Mutating a minibinder against ribosomal protein bL9

Our target was the large ribosomal subunit protein bL9 from a Chloroflexota bacterium.

Target sequence: MSRTPWPPRAMGWGVLSIESVRESATATNMNPYRRSGELRVLLTKDVENVGRAGDVREVADGYGRNFLLRRKLAVAAGKGAEAEAKRLRDAASKKETKERTEAQTVADEIDNKTVVVRLKVGAEDKAFGSITNQDIAAALKAQHRVEIDRHKIDMKEPIRTLGEHQVSLKLHRDVSAHVNVIVTQDR

Starting binder: PMSNKEKLIALLKRIGARVKERYKSGELSARRFKKKANMIGAIIAYLETSDGENSVEDYRDPIDKLRQ

Predicted starting complex, target first:
Amino acid sequence: MSRTPWPPRAMGWGVLSIESVRESATATNMNPYRRSGELRVLLTKDVENVGRAGDVREVADGYGRNFLLRRKLAVAAGKGAEAEAKRLRDAASKKETKERTEAQTVADEIDNKTVVVRLKVGAEDKAFGSITNQDIAAALKAQHRVEIDRHKIDMKEPIRTLGEHQVSLKLHRDVSAHVNVIVTQDR
Amino acid sequence: PMSNKEKLIALLKRIGARVKERYKSGELSARRFKKKANMIGAIIAYLETSDGENSVEDYRDPIDKLRQ
């Protein structure tokens, strides 16, 4: 479906290619042969910058052997790999569904909640500081007893003005919520 | 004499009563009523647990919006 993990299938930069060093002169033809120095693996766990469990990736031979296979993050893609790939894809699908459901529960709990935060204001009503995602996360915990990872609070800039602000949280892919933030003067 | 905090809470409770009347009369949708009620409740709860100074002017913008 359209929600496959990026990068695309054999992402151009996720695979070291001896051919790119050697082939500066020989052209860009589609070559069906597996080049030496690349290893095809089935990921058994999510690996940052490589893929998710159940993905088949072509990786540099040393990286595949000395890191992925050695640390049991992948298996060589050989005979019987399709049954193993299906099991891993099914497990990954269940994990994604669980994560989405958990995020939706949190979103339903906090959506349209209001928090009050204080901002010190200096001369001529200029803010002496700002309200950050950390401040909003702390306010949610203190005032609504909901713990949110501050990195899920989507703020382009800290808040430096008094009054009412709406802040978005990105809790998961396709799961978001909004919190009303009332910024009052700290006296 | 009432403190500024107590005055503010009393004002918010009067606004809440008016918001409830507007909902019962059909002036406010259920969605708008819930949003206003949640905001009023959150501000009052914060004021009741806050140790800091509070003034009505600090809440002017939300109060104006609640009255709309």
């Amino acid at each position: 479906m359209s929600r496959t993990p990026w990068p695309p299938r054999a992402m151009g930069w996720g695979v070291l290619s001896i051919e790119s060093v050697r082939e500066s002169a020989t052209a860009t033809n589609m070559n069906p042969y597996r080049r030496s120095g690349e290893l095809r693996v089935l990921l058994t766990k999510d690996v940052e910058n490589v893929g998710r469990a159940g993905d088949v990736r072509e990786v540099a031979d040393g990286y595949g052997r000395n890191f992925l296979l050695r640390r049991k993050l992948a298996v060589a893609a050989g005979k019987g790999a399709e049954a193993e790939a299906k099991r891993l894809r099914d497990a990954a699908s269940k994990k994604e569904t669980k994560e989405r459901t958990e995020a939706q529960t949190v979103a339903d709990e906090i959506d349209n909640k209001t928090v009050v935060v204080r901002l010190k204001v200096g001369a001529e009503d200029k803010a002496f500081g700002s309200i950050t995602n950390q401040d909003i996360a702390a306010a949610l915990k203190a005032q609504h007893r909901v713990e949110i990872d501050r990195h899920k609070i989507d703020m382009k800039e800290p808040i430096r003005t008094l009054g009412e602000h709406q802040v978005s949280l990105k809790l998961h892919r396709d799961v978001s919520a909004h919190v009303n933030v009332i910024v009052t003067q700290d006296r | 004499p009432m403190s500024n905090k107590e005055k503010l809470i009393a004002l918010l409770k009067r606004i809440g009563a008016r918001v409830k009347e507007r909902y019962k009369s059909g002036e406010l949708s259920a969605r708008r009523f819930k949003k206003k009620a949640n905001m009023i409740g959150a501000i009052i709860a914060y004021l009741e647990t806050s140790d800091g100074e509070n003034s009505v002017e600090d809440y002017r913008d939300p109060i104006d919006k609640l009255r709309q």

Every structure here was computed, and every statement about binding is a prediction from a modelled interface, not a measurement.

The first round made two mutations in the binder's second helix, Ala42Leu and Tyr46Trp. Ala42 had rested against the target's Thr114, while Tyr46 lay on its Val116 and Gln143 and hydrogen-bonded to its Arg118. Predicted affinity decreased sharply. The variant could not be placed reliably on the target. Both side chains had grown, so crowding was a plausible cause, though neither could be blamed alone.

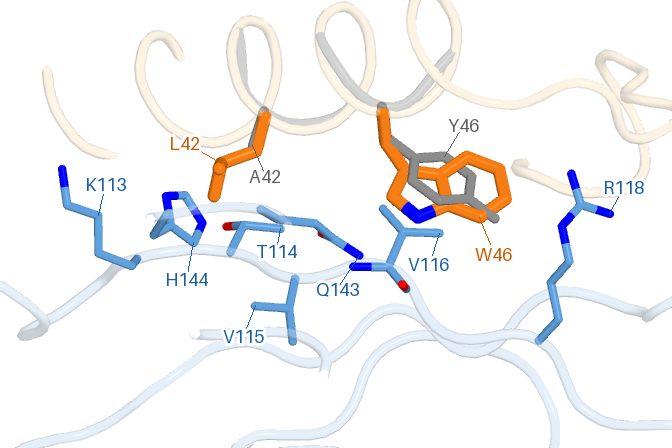
Tyr46Trp and Ala42Leu are overlaid on the earlier pose near target Thr114, Val116, Arg118 and Gln143, with old side chains gray, new ones orange and target residues blue. In every panel, a dashed line is a polar contact in that particular model; the discussion ignores those that don't recur across predictions.

Round two paired Gly52Asp, in a binder loop, with Tyr59Ser, in the third helix. The glycine had only grazed the target's Arg118, and the tyrosine had leaned on its Thr184. The pair was predicted to impair binding severely, and no dependable bound structure emerged. An aspartate near an arginine might sound attractive, but any benefit may have been outweighed by losing the aromatic ring or glycine's flexibility.

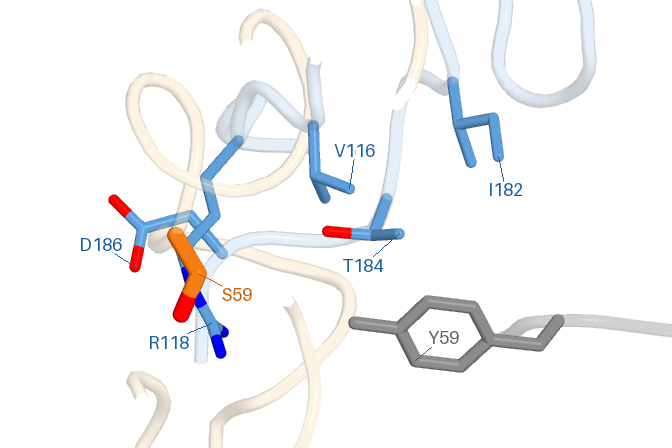
Tyr59Ser is laid onto the earlier pose beside target Val116, Ile182 and Thr184.

Next came Pro62Met alone, at a third-helix position that sat against the target's Ile182. This mutation was predicted to impair binding. Methionine reached target Glu164 as well as Ile182, but the binder's Glu53 and Asn54 lost their hydrogen bonds to target Arg118, and its Tyr59 came away from target Thr184. The local gain apparently cost a better fit elsewhere.

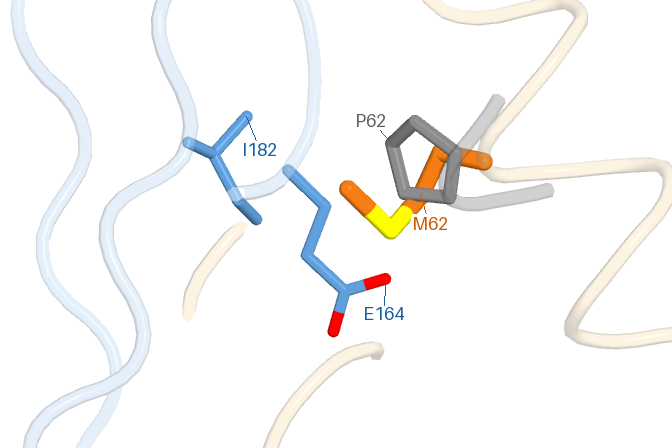
Pro62Met is shown with target Glu164 and Ile182.

Round four replaced two acidic residues, through Glu53Lys and Asp58Asn. The backbone of Glu53, in the loop, had hydrogen-bonded to target Arg118, and Asp58, in the third helix, had formed a salt bridge with target Arg187. Predicted affinity decreased. The lysine merely brushed those arginines, and the asparagine had a backbone hydrogen bond with target Thr184 but no salt bridge. Making the binder more positive probably suited this arginine-bearing patch poorly.

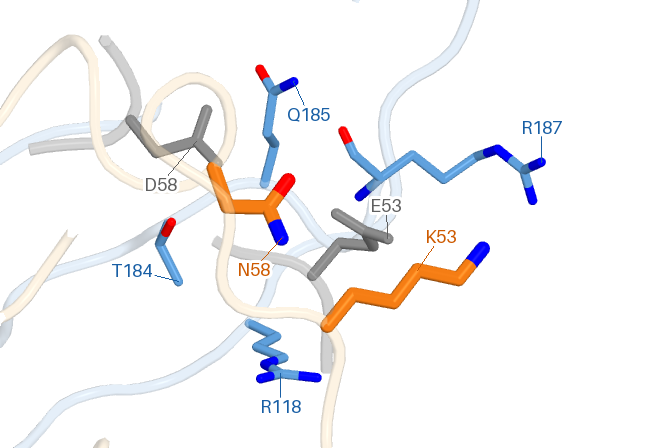
Asp58Asn and Glu53Lys appear near target Arg118, Thr184 and Arg187.

In round five, still from the starting design, the mutations were Asn54Gln and Tyr59Thr. The loop asparagine had hydrogen-bonded to the target's Arg118, and the tyrosine had contacted its Thr184. The result was a large decrease in predicted affinity, with no trustworthy pose to inspect. As in round two, a small polar residue had replaced Tyr59, which suggested that the ring mattered, although a second mutation clouded both cases.

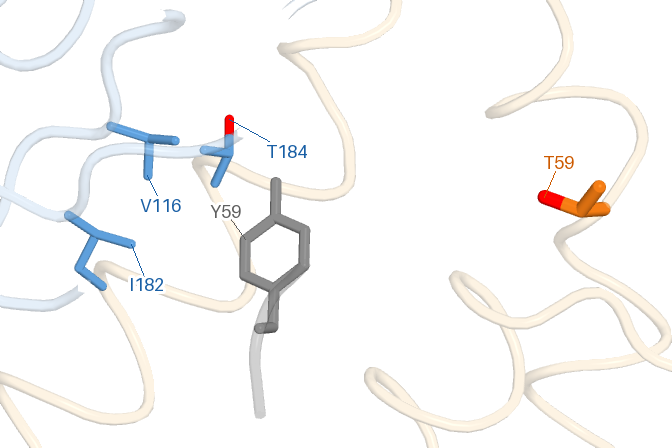
Tyr59Thr is superimposed on the earlier pose with target Val116, Ile182 and Thr184.

Round six combined Ala42Gly, removing the methyl group beside target Thr114, with Gly52Ser, adding a side chain where the loop skimmed target Arg118. Together they were predicted to improve binding, and this became the running best. Gly42 touched the target only lightly, while Ser52 settled against Arg118. The binder's Tyr46 now also lay against that arginine, and its Asn38 hydrogen-bonded to the backbone of target Asn112. Glycine usually costs a helix some stability, but here it may have allowed a closer approach; the serine could equally have supplied the gain.

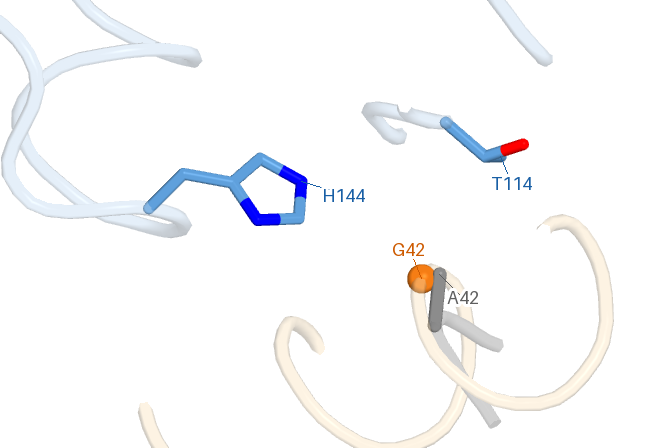
Ala42Gly is shown facing target Thr114 and His144.

On that new background, round seven introduced Ser55Ala and Asp58Leu. Ser55, in the loop, had made glancing contact with target Arg187, and Asp58 by now formed salt bridges with both target Arg118 and Arg187. Predicted affinity decreased steeply, and the binder's placement became uncertain. Leucine resembles aspartate in shape but cannot pair with a positive charge, so the lost salt bridges were the likelier explanation.

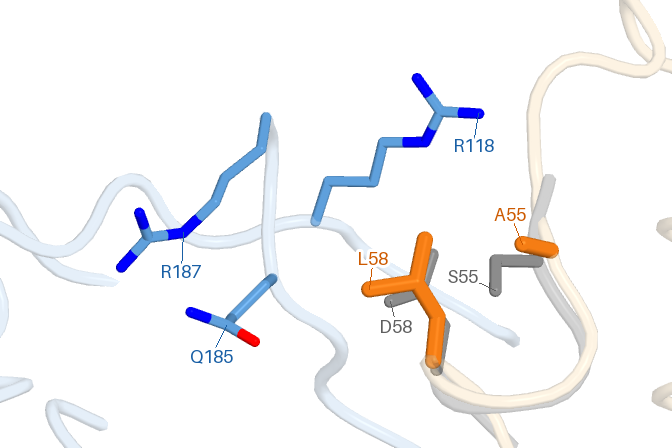
Asp58Leu and Ser55Ala are drawn with target Arg118, Gln185 and Arg187.

Round eight tried Ala45Asn and Asp58Tyr. Ala45, in the second helix, had scarcely reached target Gln143, and Asp58 held the same salt bridges. These mutations were predicted to impair binding. The asparagine hydrogen-bonded to the backbone of Gln143, and the new tyrosine lay along target Arg187 and made a backbone hydrogen bond with target Thr184. But the salt bridges were gone, and binder Tyr46 no longer rested on target Arg118. Every variant lacking Asp58 had now fared worse, pointing to its charge, though never in isolation.

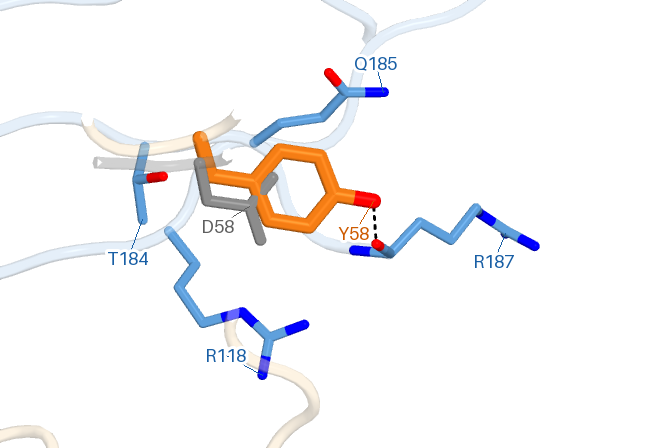
Asp58Tyr appears among target Arg118, Thr184 and Arg187.

Round nine returned to the proline beside target Ile182, with Pro62Phe. Predicted affinity increased, and the mutation joined Gly42 and Ser52 in the running best. The ring kept the Ile182 contact and extended over target Gly163 and Glu164. Recall that methionine had done poorly here, albeit on the starting background. Hydrophobicity alone therefore seemed insufficient; a flat, rigid ring may have better matched the surface left open by the target's glycine.

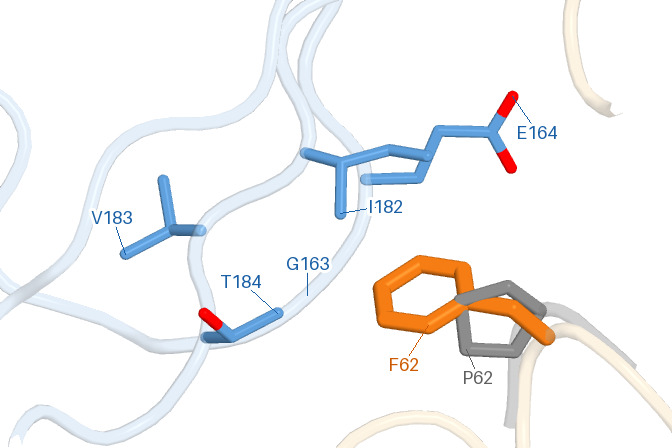
Pro62Phe is shown against target Gly163, Glu164 and Ile182.

In round ten, Tyr46Phe took the hydroxyl off the binder ring that lay across target Val116, Arg118 and Gln143. Predicted affinity was essentially unchanged, and the running best kept its tyrosine. Phenylalanine touched the same residues, implying that the ring did most of the work.

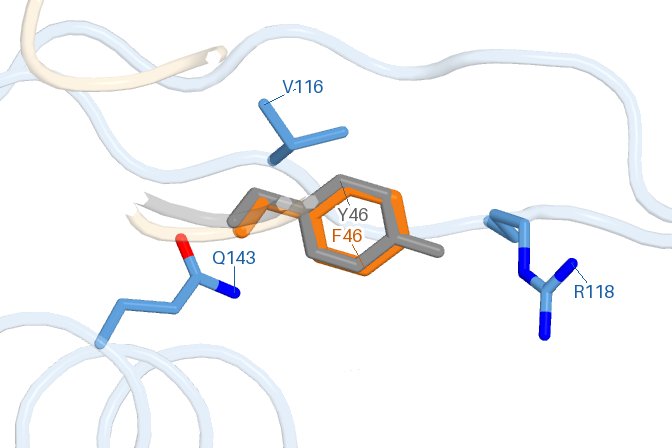
Tyr46Phe is drawn with target Val116, Arg118 and Gln143.

Round eleven brought Thr49Leu and Phe62Trp. Thr49, in the second helix, had been just within reach of target Ala142 and Gln143, while Phe62 covered target Gly163, Glu164 and Ile182. The combination was predicted to impair binding greatly. Yet there were new contacts: leucine met Gln143, tryptophan reached target Val183 and Thr184, and binder Tyr46 hydrogen-bonded to target Arg118. Meanwhile, position 62 left Glu164, and binder Tyr59 lost its hold on Thr184. Perhaps the larger ring displaced that neighbour, though the leucine could also have contributed.

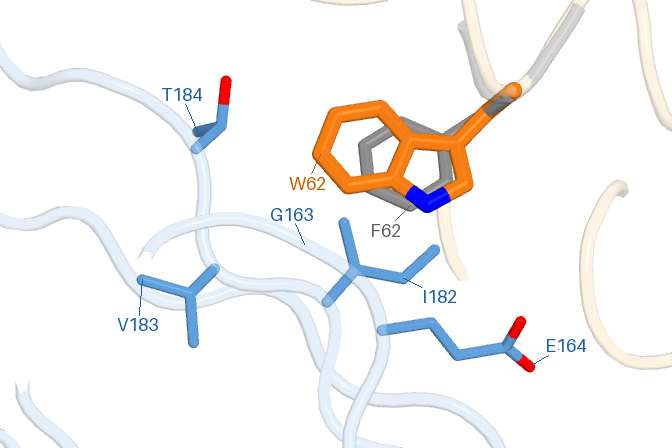
Phe62Trp appears beside target Gly163, Glu164, Ile182, Val183 and Thr184.

Round twelve made the single mutation Tyr46Thr, again at the ring spanning target Val116, Arg118 and Gln143. Predicted affinity decreased drastically, leaving no convincing bound arrangement. Compare that with phenylalanine: the hydroxyl had been dispensable, but a short, branched side chain presumably could not cover the same surface.

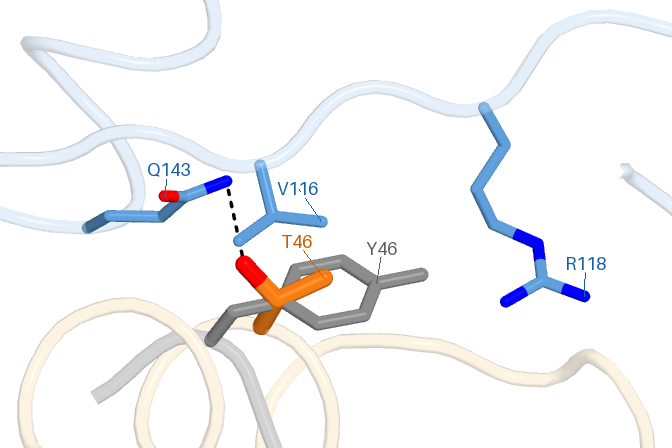
Tyr46Thr is shown near target Val116, Arg118 and Gln143.

In round thirteen, Tyr59Phe altered the third-helix residue resting on target Thr184. It was predicted to improve binding and was carried into the running best. Phenylalanine retained Thr184 and added target Val116, even as binder Asn54 lost its hydrogen bond to target Arg118. Without the polar hydroxyl, the ring probably sat more comfortably against the valine. That reading also fitted the poor showing of the serine and threonine variants, which had no ring to offer.

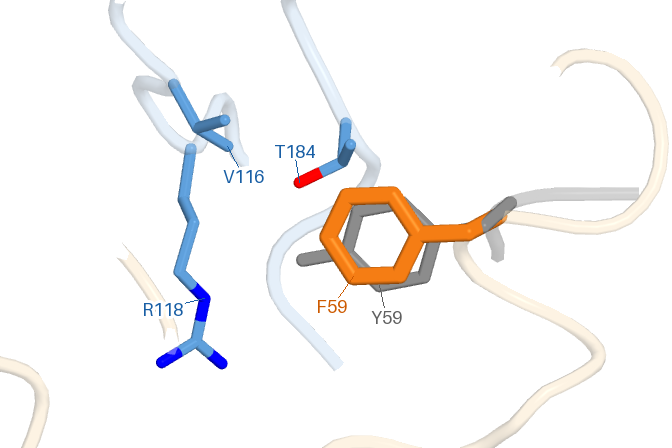
Tyr59Phe is drawn with target Val116, Arg118 and Thr184.

Round fourteen tested Leu66Ile, further along the third helix, where leucine had made no consistent contact with the target. Predicted binding stayed about level, so Leu66 remained. Isoleucine found no lasting partner either, which probably explained the indifference. Binder Thr49 did come to rest on target Ala142, with no evident benefit.

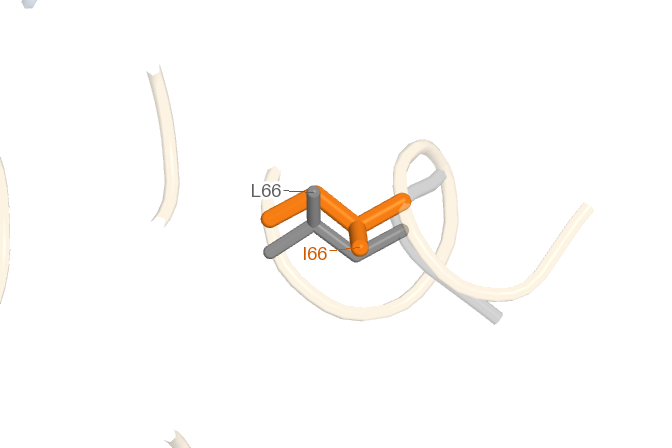
Leu66Ile is shown with no target residue near enough to draw.

Round fifteen lengthened a loop side chain with Ser52Gln. By this stage the serine was hydrogen-bonding to target Arg118. There was no appreciable change in predicted affinity, and serine was retained. Glutamine bonded to the same arginine, suggesting that either neutral polar side chain could serve.

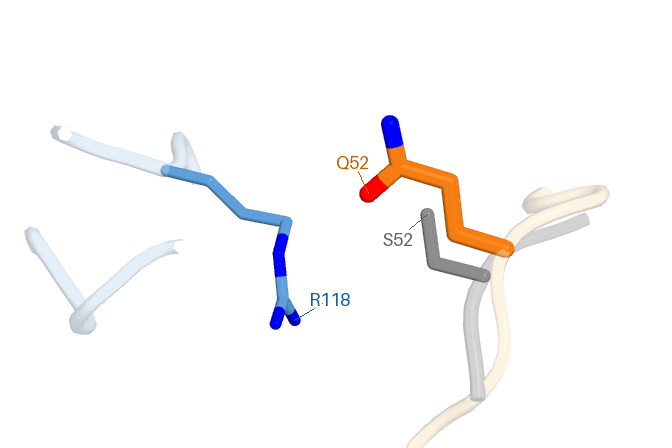
Ser52Gln appears next to target Arg118.

The best design overall was thus the one from round thirteen, carrying Ala42Gly, Gly52Ser, Tyr59Phe and Pro62Phe. Its predicted affinity was far higher than that of the starting binder, and its interface was modelled with confidence.

Final binder: PMSNKEKLIALLKRIGARVKERYKSGELSARRFKKKANMIGGIIAYLETSDSENSVEDFRDFIDKLRQ

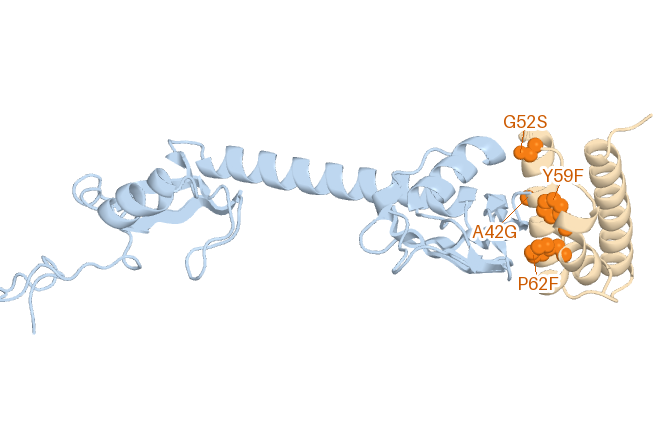
The whole final complex is shown with the target pale blue, the binder pale orange and the side chains that differ from the start as orange spheres.

So what did this target want from a binder? Above all, the predictions favored aromatic rings of the appropriate size at binder positions 46, 59 and 62. Tyrosine or phenylalanine at 46 covered target Val116, Arg118 and Gln143; phenylalanine at 59 met target Val116 and Thr184; and phenylalanine at 62 lay over target Gly163, Glu164 and Ile182. Binder Met39 and Ile43 also rested on that isoleucine, and binder Asn38 hydrogen-bonded to target Asn112 and Thr114, although these positions were never varied.

Around those rings, the predictions favored aspartate at binder position 58, paired with target Arg187, a neutral polar residue at 52 for target Arg118, and, on the evidence of paired mutations only, very little bulk at 42. They argued against trading the rings at 46 or 59 for small polar side chains, and against methionine at 62. More tentatively, because other mutations came along, they also argued against removing negative charge near the target's arginines and against enlarging 46 or 62 to tryptophan.